How does a small protein grip a site where charged side chains, which water solvates well, lie among aromatic rings and exposed backbone? Any polar group it buries needs a new partner, and any nonpolar patch needs a close fit. That is the problem posed here by a deazaflavin-dependent oxidoreductase of the nitroreductase family, from Actinomycetota.

The target sequence is: MNDQELDREEFCYVTTVGRRTGKPHTIEIWFAAHNNTLYILAGGGERADFVQNIVADPSAVVKIGEHAYRGVGRMVTEPDEAAIARVLIPTKYAHREDGLEEWAQTALPVAIDIKSQ

The starting minibinder, 79 residues long, is: MTKKEKRKKLIREGFEEVKKEFGLTDEEFKSLFRMQRAMSEYSWGDDVDEIDDEEFKKKYEWFKERLRKIAKRIKKARQ

Predicted complex (target, then binder):
């Protein structure tokens, strides 16, 4: 599926491996798709459980609509890539909420590189 | 009441506490709930009962702190 088809969905459901339990940990979250990468802005930053799970084991499964994708999660450290996430996500959701600018500049950008199944 | 049910009740009460504290309208409260989940300020999973009481207390206070941050954004944006 291309970026536009994936971006029709408001939420994705990210499942990571619980770092303490080894059990699946699933969240519902906003995302934007870009060239086989899903971007997420984590408002909880490094303290968010799913972020810490990705740091411990980058394996992730992402459900978007009826489809599930295996992916590899990573923190976005390159400034140009972080800028993409900080533009794409508030742009996608501007029609739903006002006041996203501060959050977009302060939240932790996370990427999940997905592959077709 | 199970540990999971008690903790889920506390989480719901946390949302109501912030609603009252900031005088959120029903529409603003819906935005608080949506933004908390959608922006990953803090997510509670089905494993909420697997952490000990001390860790839950710390996460619960952090969760409320994050809710207040979102509530402030909602009120500022709607001025």
């Amino acid at each position: 599926m291309n970026d536009q088809e994936l971006d029709r969905e408001e939420f994705c459901y990210v499942t990571t491996v619980g770092r303490r339990t080894g059990k699946p940990h699933t969240i519902e979250i906003w995302f934007a798709a870009h060239n086989n990468t899903l971007y997420i802005l984590a408002g909880g930053g490094e303290r968010a459980d799913f972020v810490q799970n990705i740091v411990a084991d980058p394996s992730a499964v992402v459900k978007i609509g009826e489809h599930a994708y295996r992916g590899v999660g990573r923190m976005v450290t390159e400034p140009d890539e972080a800028a993409i996430a900080r533009v794409l996500i508030p742009t996608k959701y501007a029609h739903r909420e006002d006041g996203l600018e501060e959050w977009a500049q302060t939240a932790l950008p996370v990427a999940i590189d997905i592959k077709s199944q | 009441m199970t540990k999971k049910e008690k903790r889920k009740k506390l989480i719901r009460e946390g949302f109501e506490e912030v609603k009252k504290e900031f005088g959120l309208t029903d529409e603003e409260f819906k935005s608080l709930f949506r933004m908390q989940r959608a922006m990953s300020e803090y997510s509670w999973g089905d494993d909420v009962d697997e952490i000990d009481d001390e860790e839950f207390k710390k996460k619960y206070e952090w969760f409320k702190e994050r809710l207040r941050k979102i509530a402030k954004r909602i009120k500022k944006a709607r001025q």

Every structure and effect described here is predicted, and none is measured. Each candidate carries one mutation in the binder and is compared with the reference, the best design so far, which at first is the starting sequence.

What happens when S43G removes a side chain from the binder loop between helices 2 and 3? Predicted affinity is about the same, and the reference stays. Binder Ser43 rests against target Ile27, whereas glycine only grazes target Asp49. Elsewhere, binder Ser31 gains a hydrogen bond to target Glu97, which may offset the small loss of packing.

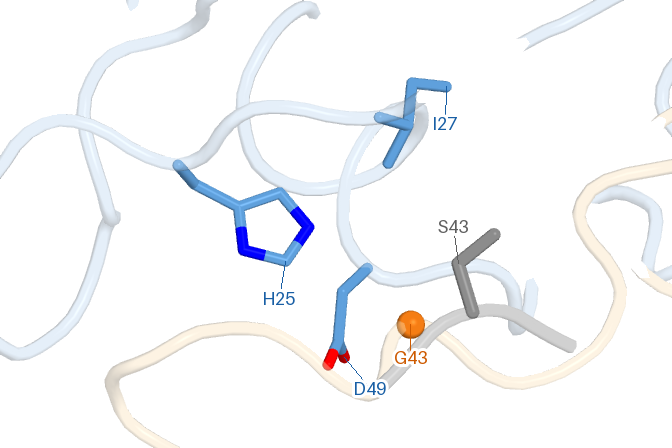
S43G near target His25, Ile27 and Asp49, with the old side chain in gray, the new residue in orange and target residues in blue. In every panel, a dashed line is a polar contact in that particular model; only those that persist from model to model count as bonds in the text.

How does R34M, in helix 2, affect the binder? Computed binding hardly moves, so arginine stays. Binder Arg34 forms salt bridges with target Glu10 and Glu97 but also lies near the positive target Arg96. Methionine packs against target Trp30 instead, and binder Ser43 leaves target Ile27. Nonpolar contact and relief from repulsion plausibly balance the losses.

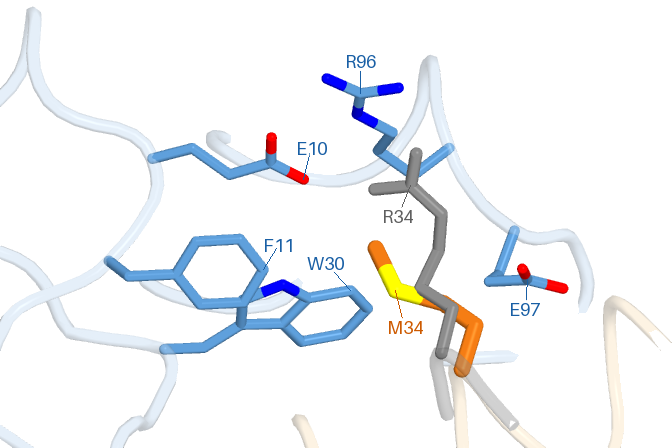
R34M with target Glu10, Phe11, Trp30, Arg96 and Glu97.

What does R37Y do, one turn further along helix 2? This candidate is predicted to bind about as tightly as the reference and is set aside. Binder Arg37 lies against target Glu28 in a salt bridge, while tyrosine merely brushes target Glu28 and Ile29. The contacts do not explain why the exchange costs so little.

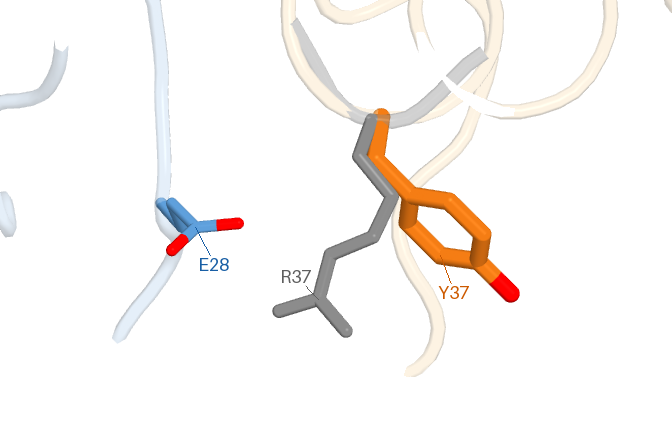
R37Y beside target Glu28.

Does E55H, in helix 3, shift the result? Predicted affinity stays level, and the reference is unchanged. The salt bridge from binder Glu55 to target Arg20 gives way to a hydrogen bond and packing with the same arginine, while binder Arg37 picks up target Phe11. These new contacts may stand in for the charge pair.

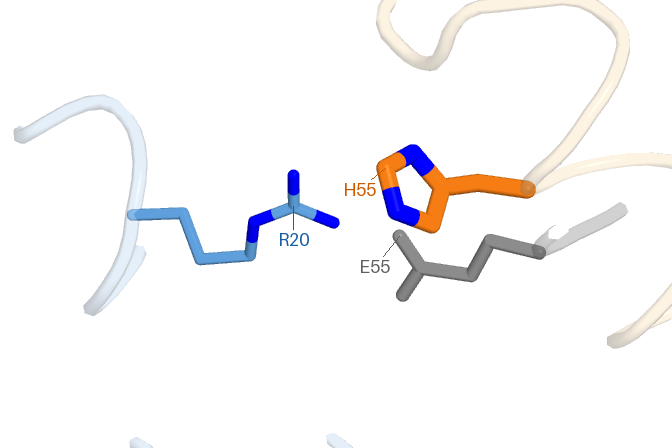
E55H beside target Arg20.

What follows from E41M, back in the loop? Computed binding goes down, and the mutation is dropped. Binder Glu41 sits against target Gly43, but the methionine candidate cannot be placed reliably on the target. With its contacts uncertain, no structural cause can be assigned.

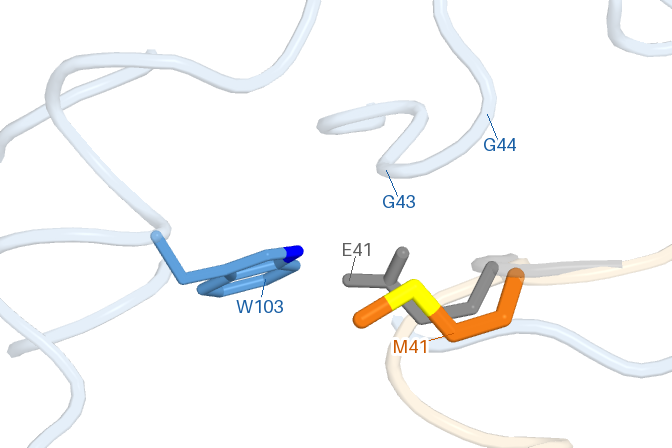
E41M with target Gly43, Gly44 and Trp103.

How does W62D, which swaps a large ring in helix 3 for a short acid, compare? It is expected to leave affinity roughly unchanged, so tryptophan remains. Binder Trp62 covers target Gly44 and Arg47, whereas aspartate finds no lasting partner. Target Trp30 also loses its backbone hydrogen bond with binder Ala38 and its packing with binder Met39, while binder Ser31 gains a hydrogen bond to target Glu97. That gain does not obviously account for such tolerance.

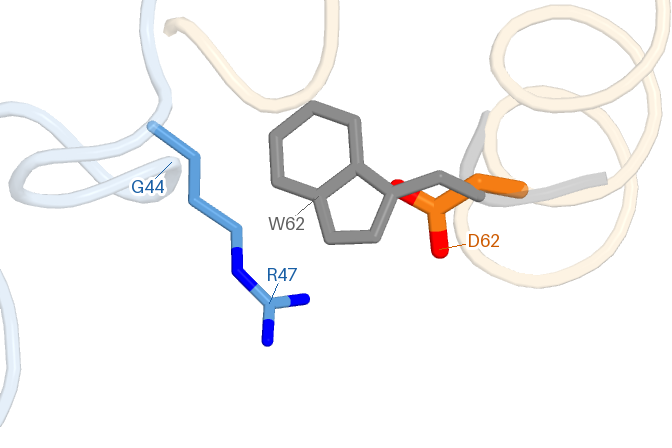
W62D with target Gly44 and Arg47.

What if E55D shortens the acid at position 55 of helix 3? Computed binding is much the same, and the reference stands. Aspartate keeps the charge but loses the salt bridge to target Arg20, probably for lack of reach. Taken with the histidine result, this suggests that the bridge contributes little, as is common for charge pairs exposed to water.

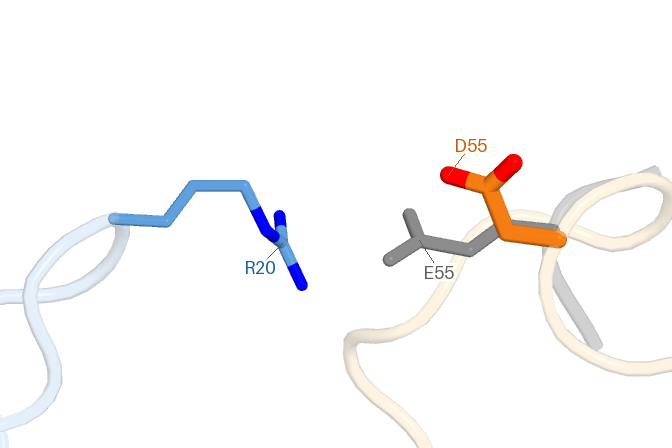
E55D near target Arg20.

What comes of S31A, which removes a hydroxyl from helix 2? Predicted affinity is essentially unchanged, and serine is retained. In the reference, binder Ser31 only skims target Glu97, so alanine, with no persistent contact, has little to give up. Binder Ser43 also slips off target Ile27 without evident cost.

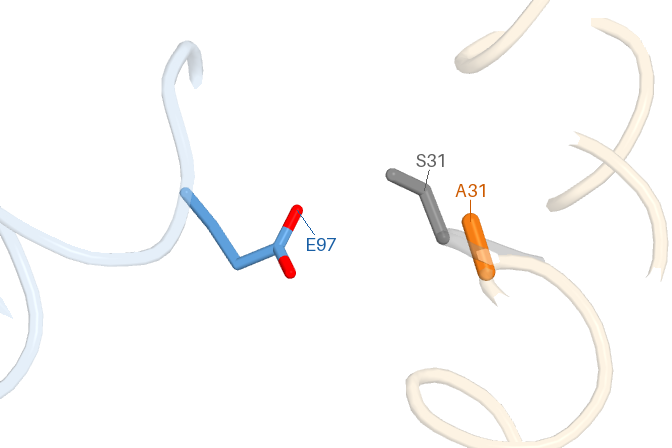
S31A near target Glu97.

And A38G, which removes a methyl group from helix 2? This candidate is predicted to bind much more tightly and becomes the reference. Binder Ala38 both packs against target Trp30 and shares a backbone hydrogen bond with it, and glycine keeps only the bond. Meanwhile, binder Arg34 gains packing with target Trp30 and Glu10, and binder Ser31 hydrogen-bonds to target Glu97. Glycine usually destabilizes a helix, but here losing the methyl may let the helix settle closer to the target.

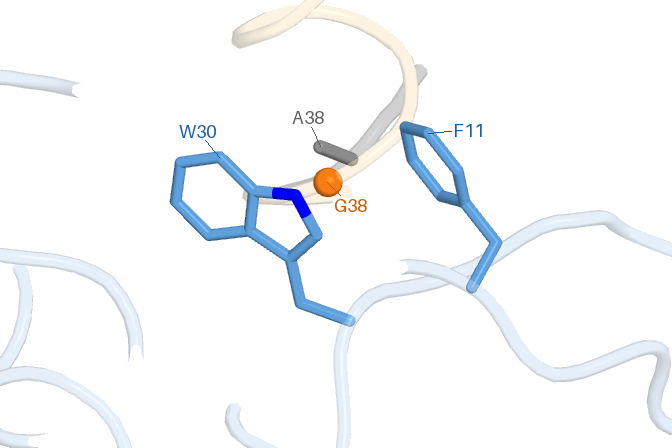
A38G with target Phe11 and Trp30.

With Gly38 in place, what does the loop mutation S43H do? Predicted affinity is lower, so serine stays. Both side chains lie against target Ile27, and the contacts offer no clear cause. Since glycine is tolerated here in the starting design, the larger ring may simply be harder to accommodate.

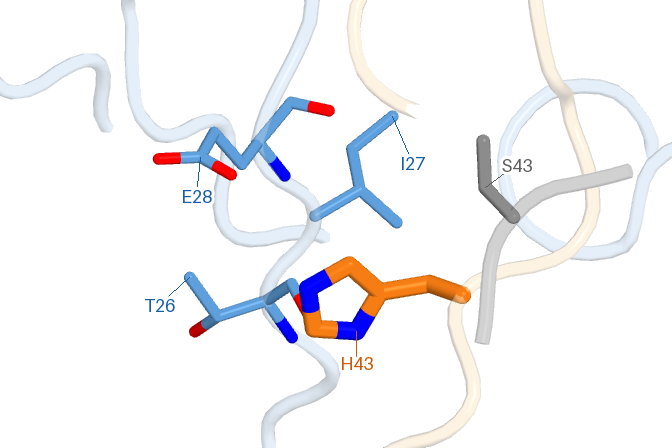
S43H with target Thr26, Ile27 and Glu28.

What is the effect of F33K, which puts a positive charge in place of a ring in helix 2? Computed binding goes up, and the reference now carries both A38G and F33K. Neither phenylalanine nor lysine stays in touch with the target, and the only contact change is that binder Met39 leaves target Trp30. The contacts do not explain the gain, though an indirect effect on how the helix sits is possible.

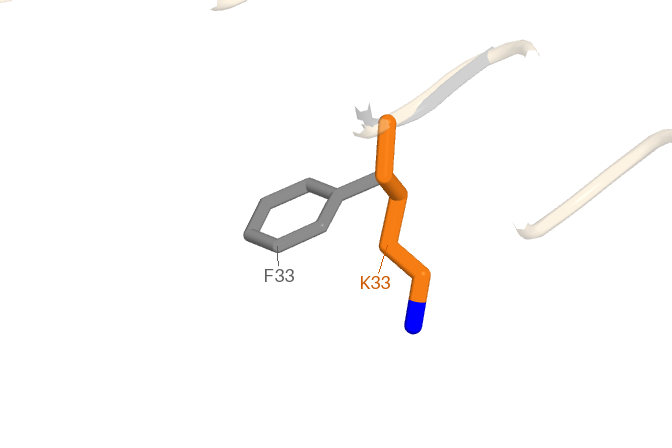
F33K on the binder, with no target residue near enough to be drawn.

How does M39Q, at the end of helix 2, fare? It is expected to reduce affinity and is not kept. Binder Met39 nestles against target Leu100 and Trp103. Glutamine keeps Trp103 and the backbone bond to target Gly43, but trades Leu100 for target Trp30. Next door, binder Ser40 loses its packing with target Ile29 and its backbone bonds to Gly43 and Gly44. A polar amide probably suits this nonpolar patch less well, and new packing by binder Glu41, Trp62 and Arg66 does not make up the difference.

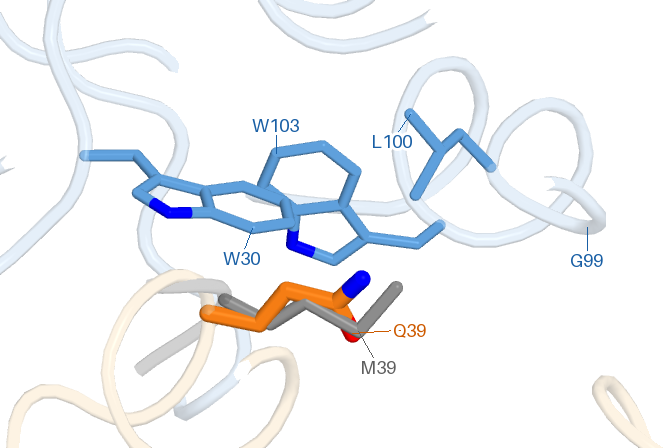
M39Q with target Trp30, Gly99, Leu100 and Trp103.

What happens when S43D adds an acid to the loop? Predicted affinity is far lower, and the reference is kept. Aspartate still touches target Ile27 and adds a hydrogen bond to target His25. However, binder Asp46 loses its backbone pairing and packing with target Thr26, binder Met39 shifts from target Leu100 to Trp30, and binder Lys59 approaches the like charges of target Arg19 and Arg20. Repulsion from nearby target Glu28 and Asp49 may displace the loop, which would explain why aspartate fares worse than histidine.

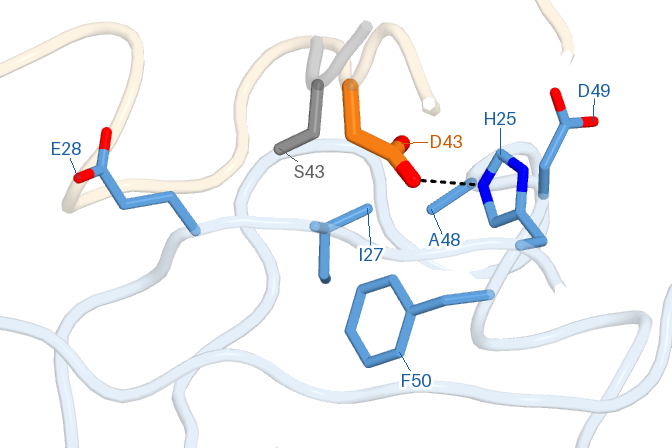
S43D with target His25, Ile27, Glu28, Ala48, Asp49 and Phe50.

Where does E41H, also in the loop, leave the design? The candidate is predicted to bind far more weakly and is discarded. Histidine meets target Gly43 as glutamate does, but binder Arg34 loses packing with target Glu10, binder Met39 moves from target Leu100 to Trp30, and binder Asp46 loses its backbone pairing with target Thr26. Both histidine and methionine remove a negative charge, so that charge may help position the loop, although no salt bridge to the target is seen.

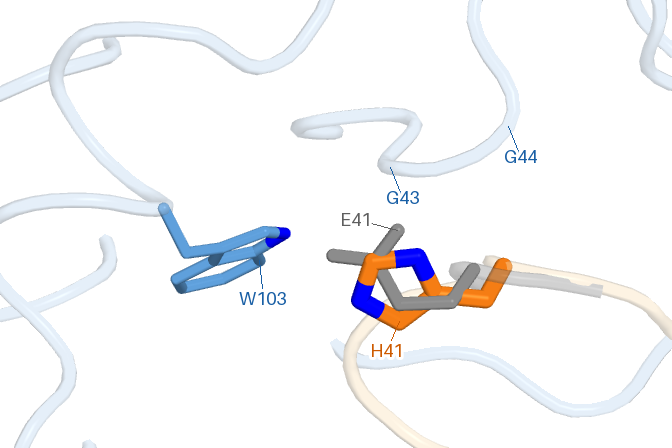
E41H with target Gly43, Gly44 and Trp103.

What does M35R bring to helix 2? Computed binding goes down sharply, so methionine stays. Binder Met35 leans on target Glu97. Arginine keeps that contact and adds a salt bridge to it, plus a hydrogen bond to the backbone of target Asp98. Yet binder Met39 again exchanges target Leu100 for Trp30, and binder Arg73 loses its salt bridge to target Glu102. The new polar bonds may not repay the cost of stripping water from arginine and disturbing the surrounding fit.

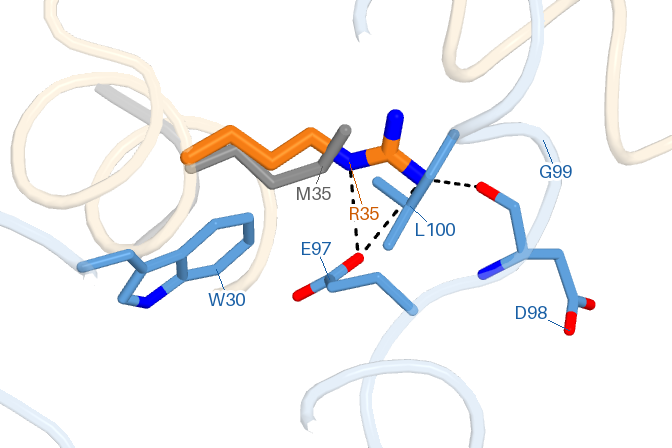
M35R with target Trp30, Glu97, Asp98, Gly99 and Leu100.

How does the design respond to D46M, further along the loop? Predicted affinity is lower, and aspartate is retained. Binder Asp46 lies against target Thr26 and hydrogen-bonds to its backbone through both main chain and side chain. Methionine holds no stable contact. Binder Met39 also loses target Leu100 and its hydrogen bond to Trp103, and binder Ser40 loses its bond to target Gly43, although binder Trp62 gains target Gly44. The aspartate appears to anchor the loop.

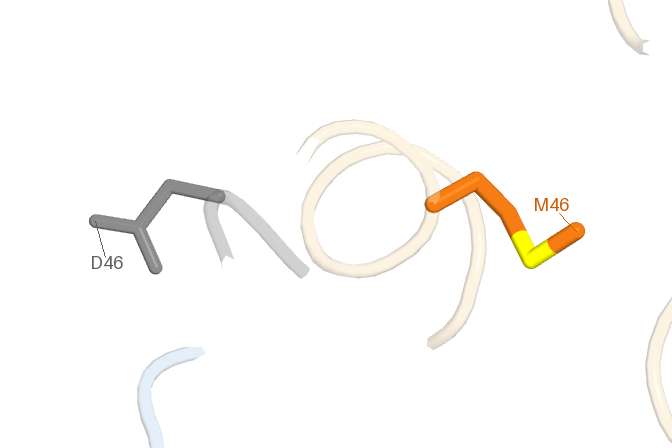
D46M, with the old binder laid onto the new pose and no target residue near enough to be drawn.

What results from R37Q, which puts a neutral amide in helix 2? It is expected to reduce affinity greatly, and the reference stands. Binder Arg37 packs against target Phe11 and Glu28 and forms a salt bridge with the latter, while glutamine offers only a hydrogen bond to Glu28. Binder Arg73 also leaves target Trp103, and binder Met39 regains target Trp30. Tyrosine loses the same bridge without penalty in the starting design, so charge alone is an incomplete explanation. Side-chain size, or the altered fit of this reference, may matter.

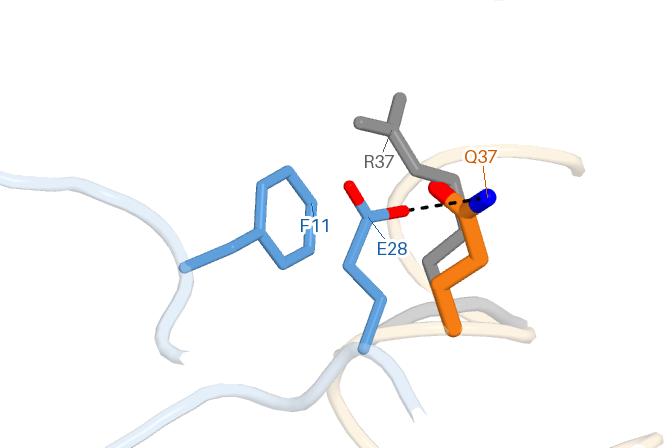
R37Q with target Phe11 and Glu28.

The best design overall carries A38G and F33K. It is predicted to bind far more tightly than the starting minibinder, and its interface is modelled with confidence.

Its sequence is: MTKKEKRKKLIREGFEEVKKEFGLTDEEFKSLKRMQRGMSEYSWGDDVDEIDDEEFKKKYEWFKERLRKIAKRIKKARQ

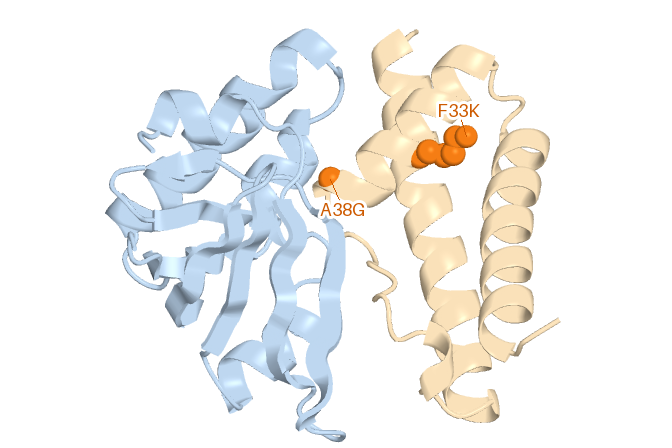
The whole final complex, with the target in pale blue, the binder in pale orange and the changes from the start, F33K and A38G, as orange spheres.

Against this target, the predictions favor a closely seated helix 2 followed by a loop that pairs with the target backbone. In the helix, they favor glycine at binder position 38 against target Trp30, methionine at 35 against target Glu97, methionine at 39 against target Leu100 and Trp103, and arginine at 37 against target Phe11 and Glu28. Lysine is preferred to phenylalanine at 33, despite making no steady contact. In the loop, they favor glutamate at 41, a small uncharged residue at 43, and aspartate at 46 to hold target Thr26.

Binder positions 31, 34, 55 and 62 tolerate the mutations tried, though only the starting design is tested there. The predictions argue against arginine at 35, glutamine at 37 or 39, bulk or negative charge at 43, and loss of the acids at 41 and 46. Several candidates with lower predicted affinity separate binder Met39 from target Leu100, so a new hydrogen bond or salt bridge should be weighed against the packing and backbone bonds it displaces.